User: The target is an acyl dehydratase from Rhodobacterales; the sequence below may be only one domain of it.
Target sequence: MFFEDFTMDFEFQTSSRKISKKEILNFALEWDPQSFHIDEVAAQQSPYGGIIASGWQTLLVAFKLILDTKLFSESSIGSPGMNYVKWILPVRPDNSLQVFGKVVSCKKSKSKPDRGFVNIAYSVIRNKDELVCSYEATHLLWCRNN
Starting minibinder sequence: GELPTEALVEAIRAYLDRGPEAPPARFRARAPDGVPVSLTILPFGGRWQLFVIRVRDDEPSAEQEVLTADEVLAYVRRERFRYVPN

Backbone model:
């Protein structure tokens, strides 16, 4: 899809994906080696009561699920940023994640009329009924006939 | 058990009265057609962000709105959500 196809209030959803304990530990050992992500005993004594995924891993899994929709594959020029990220609930071993997106802003570039900015509010949901993360990302997209 | 919509409105009102420093809150409900509903509410830029997750036949759908406190309560009343307390 191109910039013009992302109208206000356009909604979409991804497939769901399970996050294994092995991948939680492997990611955290390299990128986020805090005790409640890597050490079973320390995590059990933490406020989380067990191993949880890094919040950064949750964002990367969400992003991959979004890319797998192919909605951005022909038009994406990247992203200038995110307006907010809020981690609300922990992601635990064997949780399934799914993403829902809603277009909340569309603005053609003032300086470059062959592209535009689309802001999408994302809801990352575990196990079909619990919100774990809310964020808004800006997508820079080609116009269809540039 | 389920409680009437007004019980959910009062539980949400008590939460909203905590103000902009309140942590995210979750409420379980049912729609009038019996579909399970999960509500998440959190402060958002002087207003409130409301997430509504419905699970119909094991398929989730999610909506989100940025609303004033009064608009959150009106939304819950309009949808006639019944409260499923923990």
Everything said here about structure and binding rests on computed models of the complex, judged at the interface, not on measurements.
The first mutant is T40F. T40 sits on the binder's second strand, where it packs against the target's L131. Claim: the T40F mutant is a better binder than the starting design, which is the best design so far. Agree or disagree?

Expert: Agree; it is predicted to bind better, so F40 is carried forward. F40 still meets the target's L131 and now also reaches L89 and E130. Nearby, the binder's R26 gives up its packing on L89 and its place near the like-charged R126, and forms a salt bridge with D129. The binder's I53 loses its contact with E130. The likely reason is size: phenylalanine offers much more hydrophobic surface than threonine.

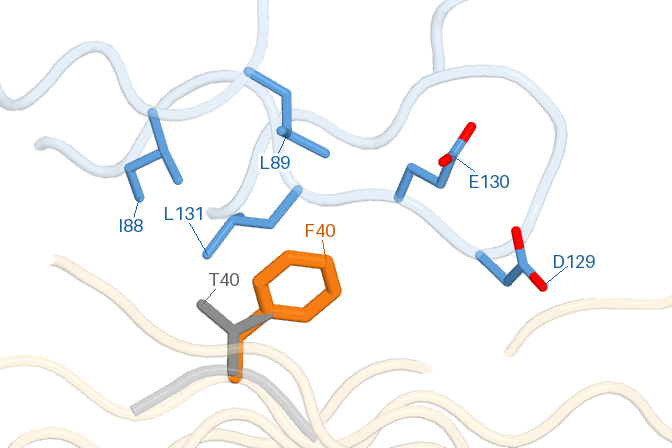
Close-up of T40F, with the old side chain in gray, the new one in orange and the target's I88, L89, D129, E130 and L131 in blue. These views use one predicted model apiece and draw its polar contacts as dashes; the description keeps to bonds found in a majority of the models.

User: The same position again, then: F40L. F40 now packs on the target's L89, E130 and L131, and leucine would keep the site hydrophobic without the ring. Characterise the effect of F40L on binding to the target.

Expert: Strongly unfavourable: predicted binding suffers badly, and F40 stays. The model doesn't settle on a reliable placement for L40, so there are no new contacts to compare. One inference is that leucine, though hydrophobic, lacks the flat aromatic surface that phenylalanine lays across this patch.

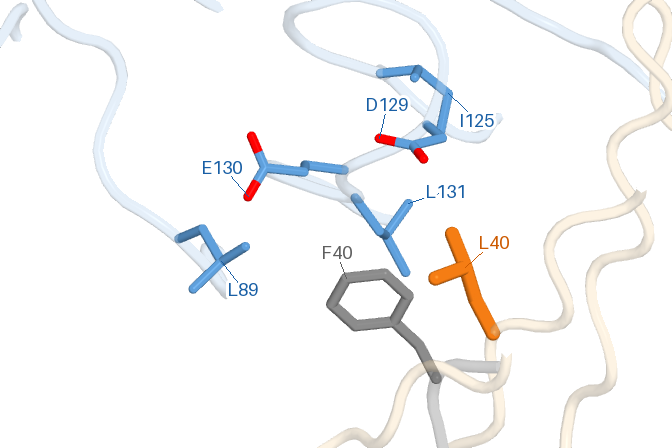
Close-up of F40L with the target's L89, I125, D129, E130 and L131.

User: Now two changes together, P24Y/A62Y. P24 is in a binder loop and packs on the target's I88; A62 is on the binder's fourth strand and packs on F100. How would P24Y/A62Y change the binder's engagement with the target?

Expert: It is predicted to weaken engagement severely, so neither change is kept. Neither tyrosine is placed with any confidence, and the model therefore can't show what replaces the old contacts. Both changes swap a compact side chain for a bulky one, so crowding is a plausible cause. The pair doesn't reveal which position is responsible.

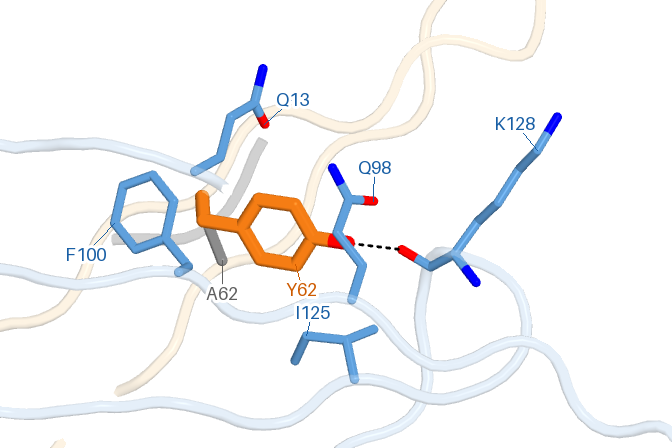
Close-up of A62Y with the target's Q13, Q98, F100, I125 and K128.

User: Another pair, S61I/Q64D, both on the fourth strand. S61 only grazes the target's F100. Q64 does more: its backbone hydrogen-bonds to K102 and its side chain to S123. True or false: S61I/Q64D would boost the binder's affinity for the target.

Expert: False; predicted affinity drops by a wide margin, and S61 and Q64 remain. Neither I61 nor D64 gets a trustworthy position in the model. Aspartate is shorter than glutamine and negatively charged, which may cost the contact with S123, but that is only a possibility. With both changes made at once, the loss can't be assigned to either.

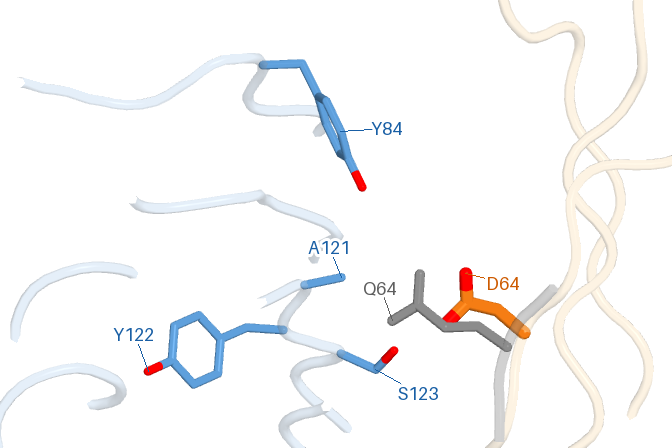
Close-up of Q64D with the target's Y84, A121, Y122 and S123.

User: On to the third strand and Q49L. Q49 hydrogen-bonds to the target's Y84. What's the effect of Q49L on binding to the target?

Expert: Negative, and heavily so in the predictions; Q49 is retained. L49 has no dependable placement, so its surroundings can't be described. What is certain is that a leucine side chain can't form hydrogen bonds, so the link to Y84 can't be kept in its old form. That loss may be part of the cost.

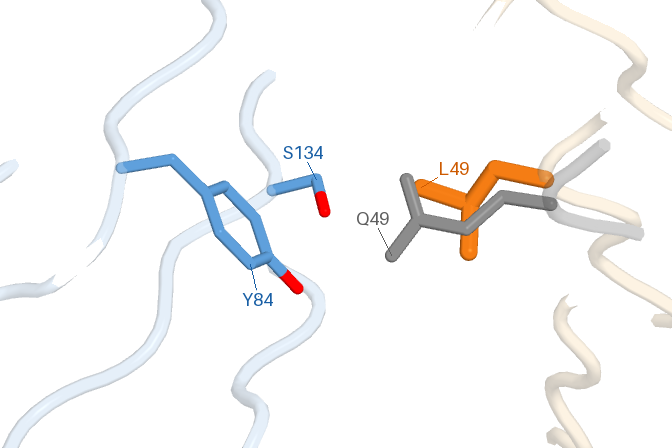
Close-up of Q49L with the target's Y84 and S134.

User: Next is L42A. L42, on the second strand, packs on the target's K86 and I88. Claim: the L42A mutant is a better binder than the best design so far. Agree or disagree?

Expert: Disagree; it is expected to bind worse, and L42 stays in place. A42 keeps no lasting contact with the target, and the binder's F51 also loses its packing on S123. The simplest reading is that alanine is too small to cover the hydrophobic I88 and the carbon chain of K86 as leucine does.

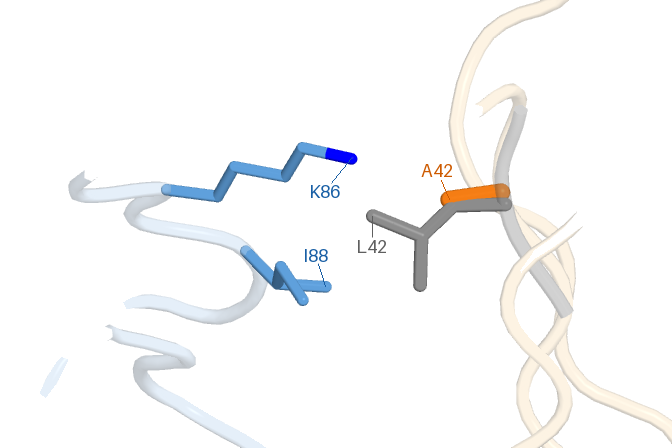
Close-up of L42A with the target's K86 and I88.

User: Two second-strand changes at once: F40V/F44W. F40 packs on the target's L89, E130 and L131, and F44 packs on Y84. Characterise the effect of F40V/F44W on binding to the target.

Expert: Unfavourable, and by a large amount: predicted binding suffers, so both phenylalanines stay. The model is unsure where V40 and W44 go, and gives no contacts to reason from. V40 is smaller and has no ring, while W44 is larger than the residue it replaces. Either could be at fault, and this mutant doesn't separate them.

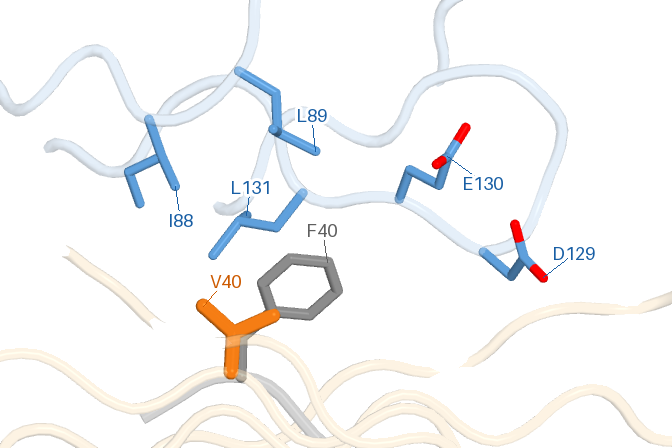
Close-up of F40V with the target's I88, L89, D129, E130 and L131.

User: What about keeping the ring and adding a hydroxyl, with F40Y? F40 still packs on the target's L89, E130 and L131. How would F40Y change the binder's engagement with the target?

Expert: It is predicted to weaken engagement, though less drastically than F40L does, and F40 remains. Y40 packs on E130 and L131, and its side chain hydrogen-bonds to the backbone of L131. The contact with L89 is gone. A likely reason is that the polar hydroxyl fits less well in a mostly hydrophobic contact, and the added hydrogen bond doesn't make up for it.

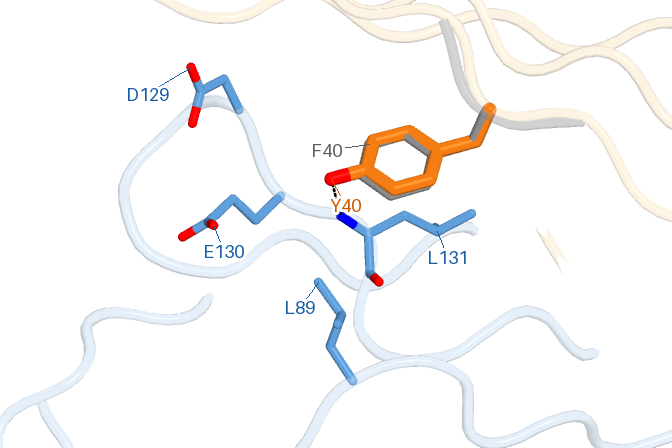
Close-up of F40Y with the target's L89, D129, E130 and L131.

User: Back to position 49 with Q49E. Q49 hydrogen-bonds to the target's Y84, and the target's positively charged K86 is close by. True or false: Q49E would boost the binder's affinity for the target.

Expert: False; computed affinity goes down sharply, and Q49 is kept. The contacts don't explain this. E49 retains the hydrogen bond to Y84 and adds a salt bridge with K86, which looks like a gain on paper. A cost of burying the new negative charge is possible, but the model doesn't show it directly.

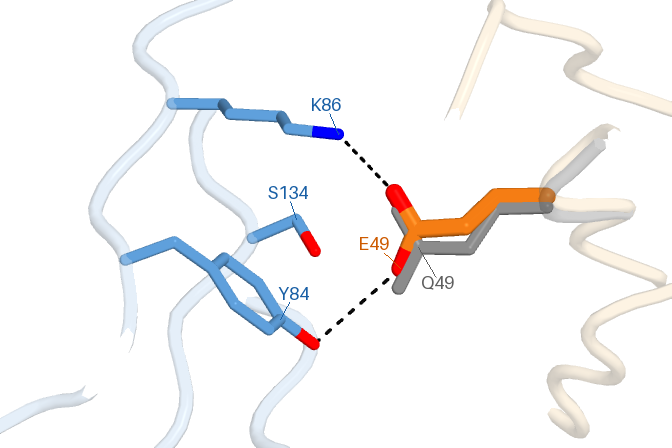
Close-up of Q49E with the target's Y84, K86 and S134.

User: The next mutant is F51I. F51, on the third strand, packs on the target's S123, L131 and S134. What's the effect of F51I on binding to the target?

Expert: Neutral: predicted binding is about the same, so the change isn't adopted and F51 stays. I51 packs only on L131. The binder's L42 also loses its contact with K86, while Q49 gains a hydrogen bond to S134. Isoleucine remains hydrophobic where it meets L131, and that, together with the new hydrogen bond, may offset the smaller contact.

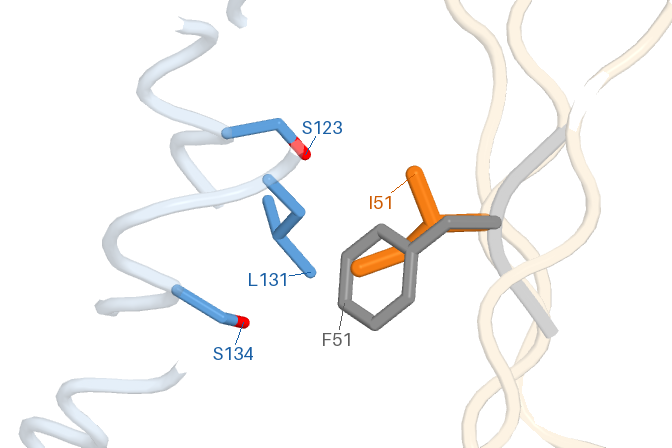
Close-up of F51I with the target's S123, L131 and S134.

User: Now R28M, on the first strand. R28 lies at the edge of the interface and makes only slight contact with the target's D129. Claim: the R28M mutant is a better binder than the best design so far. Agree or disagree?

Expert: Disagree; the prediction is that it binds worse, and R28 is retained. M28 makes the same marginal contact with D129, so the contacts themselves say little. The clearest difference is charge: arginine is positive and D129 is negative, and methionine gives up that attraction. This is an inference, since no salt bridge was seen at R28.

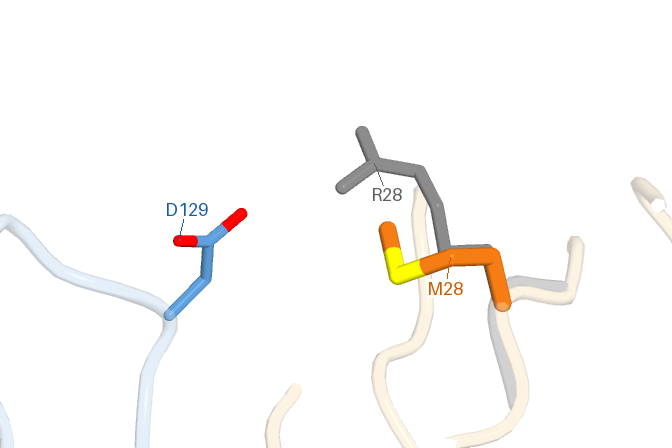
Close-up of R28M with the target's D129.

User: Position 40 once more, cut back to a minimum with F40A. F40 packs on the target's L89, E130 and L131. Characterise the effect of F40A on binding to the target.

Expert: Very unfavourable: modelled binding suffers a large loss, and F40 stays. A40 touches only L131. Around it, the binder's R26 returns to packing on L89 but loses its salt bridge with D129, and Q64 gains a hydrogen bond from its side chain to the backbone of A121. Alanine is probably just too small to fill the space that phenylalanine occupies.

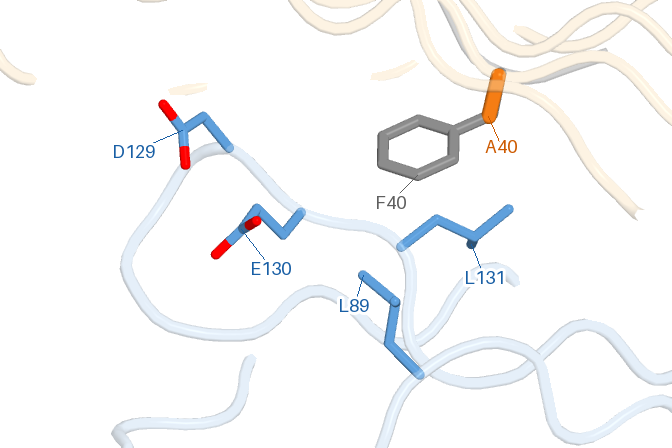
Close-up of F40A with the target's L89, D129, E130 and L131.

User: Then A62W, on the fourth strand, this time with no second change. A62 packs on the target's F100. How would A62W change the binder's engagement with the target?

Expert: It is predicted to weaken engagement greatly, so A62 is kept. The model can't place W62 reliably, and no replacement contacts can be named. Tryptophan is the largest side chain and alanine one of the smallest, so a lack of room beside F100 is a reasonable guess.

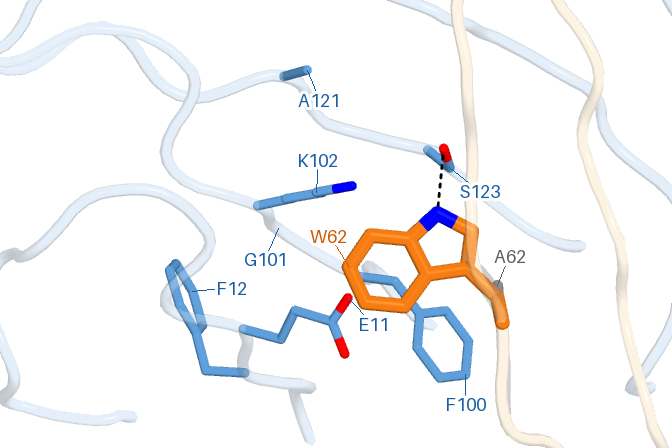
Close-up of A62W with the target's E11, F12, F100, G101, K102, A121 and S123.

User: Next comes P43N on the second strand. P43 touches the target through its backbone, which hydrogen-bonds to K86. True or false: P43N would boost the binder's affinity for the target.

Expert: False; affinity is predicted to fall steeply, and P43 remains. N43 has no settled position in the model, so the contacts don't account for the loss. Proline is more rigid than asparagine, and a looser backbone could disturb the hydrogen bond to K86, but nothing in the model confirms that.

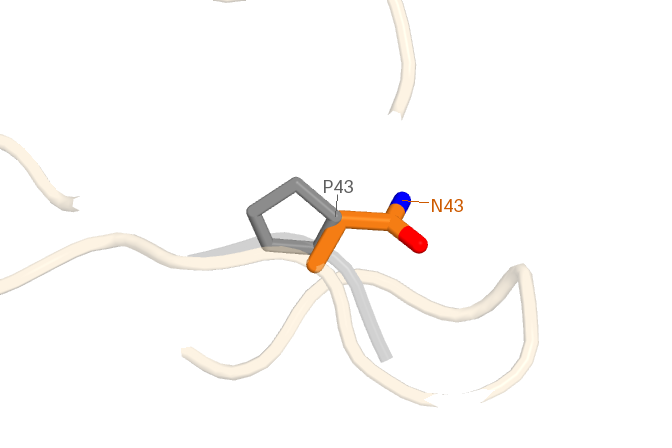
Close-up of P43N, where no target residue is close enough to be drawn.

User: Back to position 62, now with A62L. A62 packs on the target's F100. What's the effect of A62L on binding to the target?

Expert: Positive: predicted binding improves, and L62 is carried forward alongside F40. L62 still packs on F100 and now reaches S123 and I125 as well. The neighbouring Q64 also comes to pack on K102. Leucine adds hydrophobic surface beside F100 and I125 without the bulk of a large aromatic ring, which probably explains why it is tolerated where tryptophan isn't.

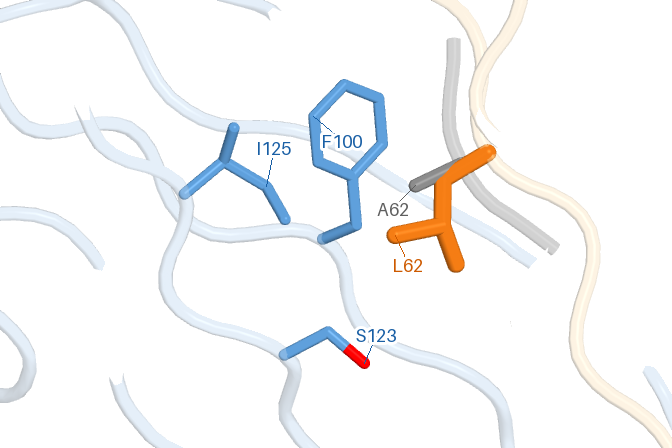
Close-up of A62L with the target's F100, S123 and I125.

User: With L62 in place, consider D58Y/S61W. D58, in a loop, holds the target's K128 by a salt bridge, by packing and by a backbone hydrogen bond. S61 only brushes F100. Claim: the D58Y/S61W mutant is a better binder than the best design so far. Agree or disagree?

Expert: Disagree; it is predicted to bind far worse, and D58 and S61 are kept. Y58 preserves the backbone hydrogen bond to K128 but loses the packing and the salt bridge. W61 finds no stable contact with the target. Losing the negative charge opposite a lysine is a likely part of the cost, though the share due to W61 can't be told apart.

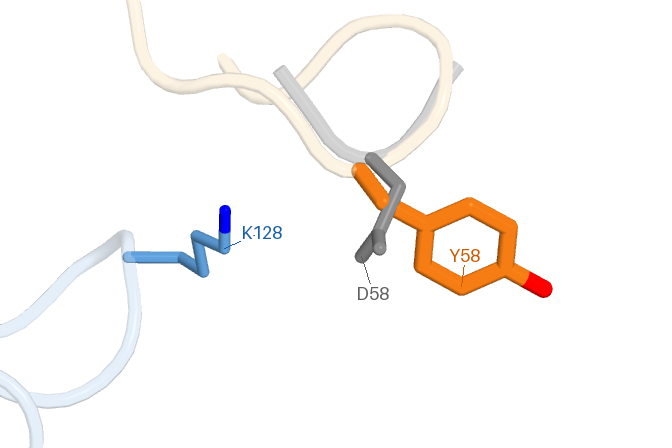
Close-up of D58Y with the target's K128.

User: Another pair: F40Y/L62I. F40 packs on the target's L89, E130 and L131, while L62 packs on F100, S123 and I125. Characterise the effect of F40Y/L62I on binding to the target.

Expert: Unfavourable: predicted binding suffers, and F40 and L62 both stay. Y40 keeps all of F40's packing and adds a side-chain hydrogen bond to the backbone of L131. I62 packs only on F100. The binder's F51 also loses S123, and Q64 loses its packing on K102. The narrower reach of I62 may contribute, but F40Y was also predicted to be harmful on its own, so the blame can't be divided.

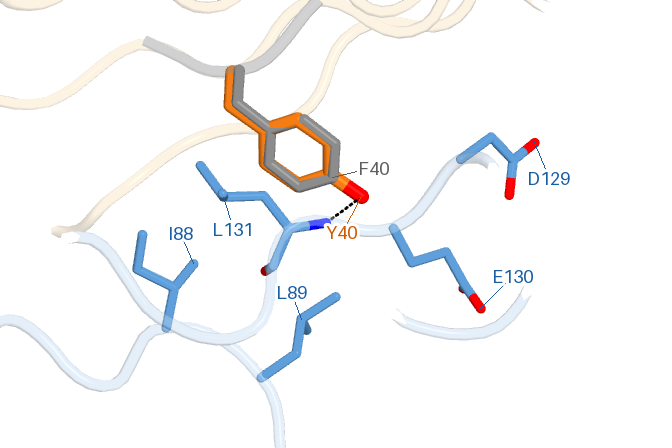
Close-up of F40Y, from the F40Y/L62I mutant, with the target's I88, L89, D129, E130 and L131.

User: Now F44H/Q64M. F44 packs on the target's Y84. Q64 packs on K102, with a backbone hydrogen bond to the same residue and a side-chain hydrogen bond to S123. How would F44H/Q64M change the binder's engagement with the target?

Expert: It is predicted to strengthen engagement, so H44 and M64 both join the best design so far. H44 still packs on Y84 and gains a hydrogen bond to K86; Q49 gains one to K86 as well. M64 keeps only the backbone hydrogen bond to K102. The new contacts cluster around position 44, where histidine combines an aromatic ring with the ability to hydrogen-bond. Still, the changes were made together, so neither can claim the gain.

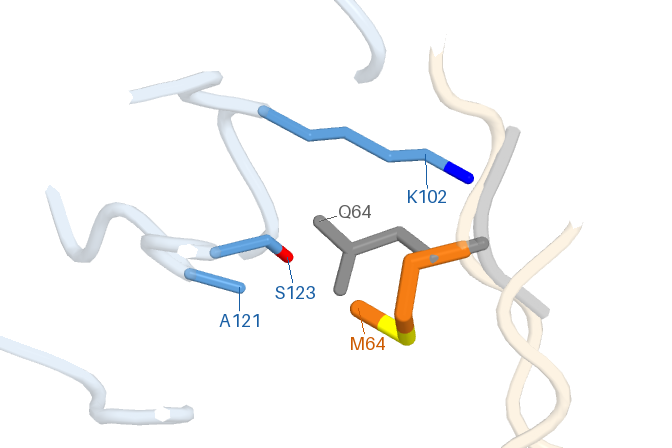
Close-up of Q64M with the target's K102, A121 and S123.

User: And F40Y/E65F? F40 packs on the target's L89, E130 and L131, and E65, on the fourth strand, forms a salt bridge with K102. True or false: F40Y/E65F would boost the binder's affinity for the target.

Expert: False; predicted affinity stays about level, and the best design so far is unchanged. Y40 holds the same packing as F40. F65 has no steady contact with the target, so the salt bridge with K102 is gone, and S38 loses its hydrogen bond to the backbone of D129. The contacts suggest a loss, yet the prediction doesn't show one, and they don't explain why.

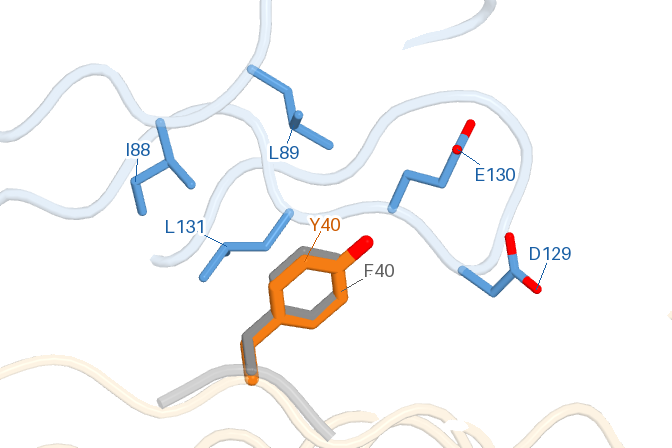
Close-up of F40Y, from the F40Y/E65F mutant, with the target's I88, L89, D129, E130 and L131.

User: Which design is the best overall, and how does it compare with the start?

Expert: It is the F44H/Q64M mutant, which also carries the earlier T40F and A62L changes. It is predicted to bind far better than the starting design, and its interface is modelled with confidence.
Best design: GELPTEALVEAIRAYLDRGPEAPPARFRARAPDGVPVSLFILPHGGRWQLFVIRVRDDEPSLEMEVLTADEVLAYVRRERFRYVPN

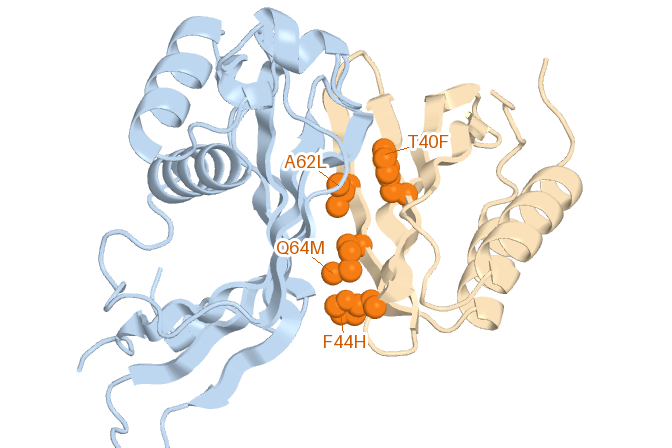
The whole final complex, with the target in pale blue, the binder in pale orange and the side chains that differ from the start as orange spheres.

User: What does this target want from a binder, then?

Expert: The predictions favor a hydrophobic core edged by well-placed polar and charged groups.

Position 40 wants phenylalanine, packed on the target's L89, E130 and L131. Leucine and alanine are predicted to be much worse, and valine also fails, though only alongside F44W. Tyrosine is worse alone and never better in a pair.

Position 62 wants a mid-sized hydrophobic residue against F100, S123 and I125. Leucine is favored over alanine, while tryptophan is far too costly. Tyrosine and isoleucine also did poorly, but each came with another change. Position 42 wants leucine rather than alanine, to cover K86. Position 51 is more forgiving: phenylalanine and isoleucine come out about equal against L131.

Position 49 wants glutamine, which hydrogen-bonds to Y84 and K86. Both leucine and glutamate are predicted to be much worse, so avoid assuming that a salt bridge with K86 will help. Near Y84 and K86, H44 looks promising, but it was tested only together with M64.

At the charged edge, R26 pairs with the target's acidic D129 and E130, and D58 with its K128. R26 was never varied, and D58 only together with S61. R28 is worth keeping for its positive charge. E65 pairs with K102, but its loss alongside F40Y made no clear difference, so its value is uncertain.

Finally, keep P43, whose replacement by asparagine is predicted to be very damaging, and be wary of bulk at P24, where tyrosine was tried only with A62Y. In general, the predictions favor filling the hydrophobic patches closely, without oversized side chains, and they warn that an extra polar contact doesn't guarantee a better binder.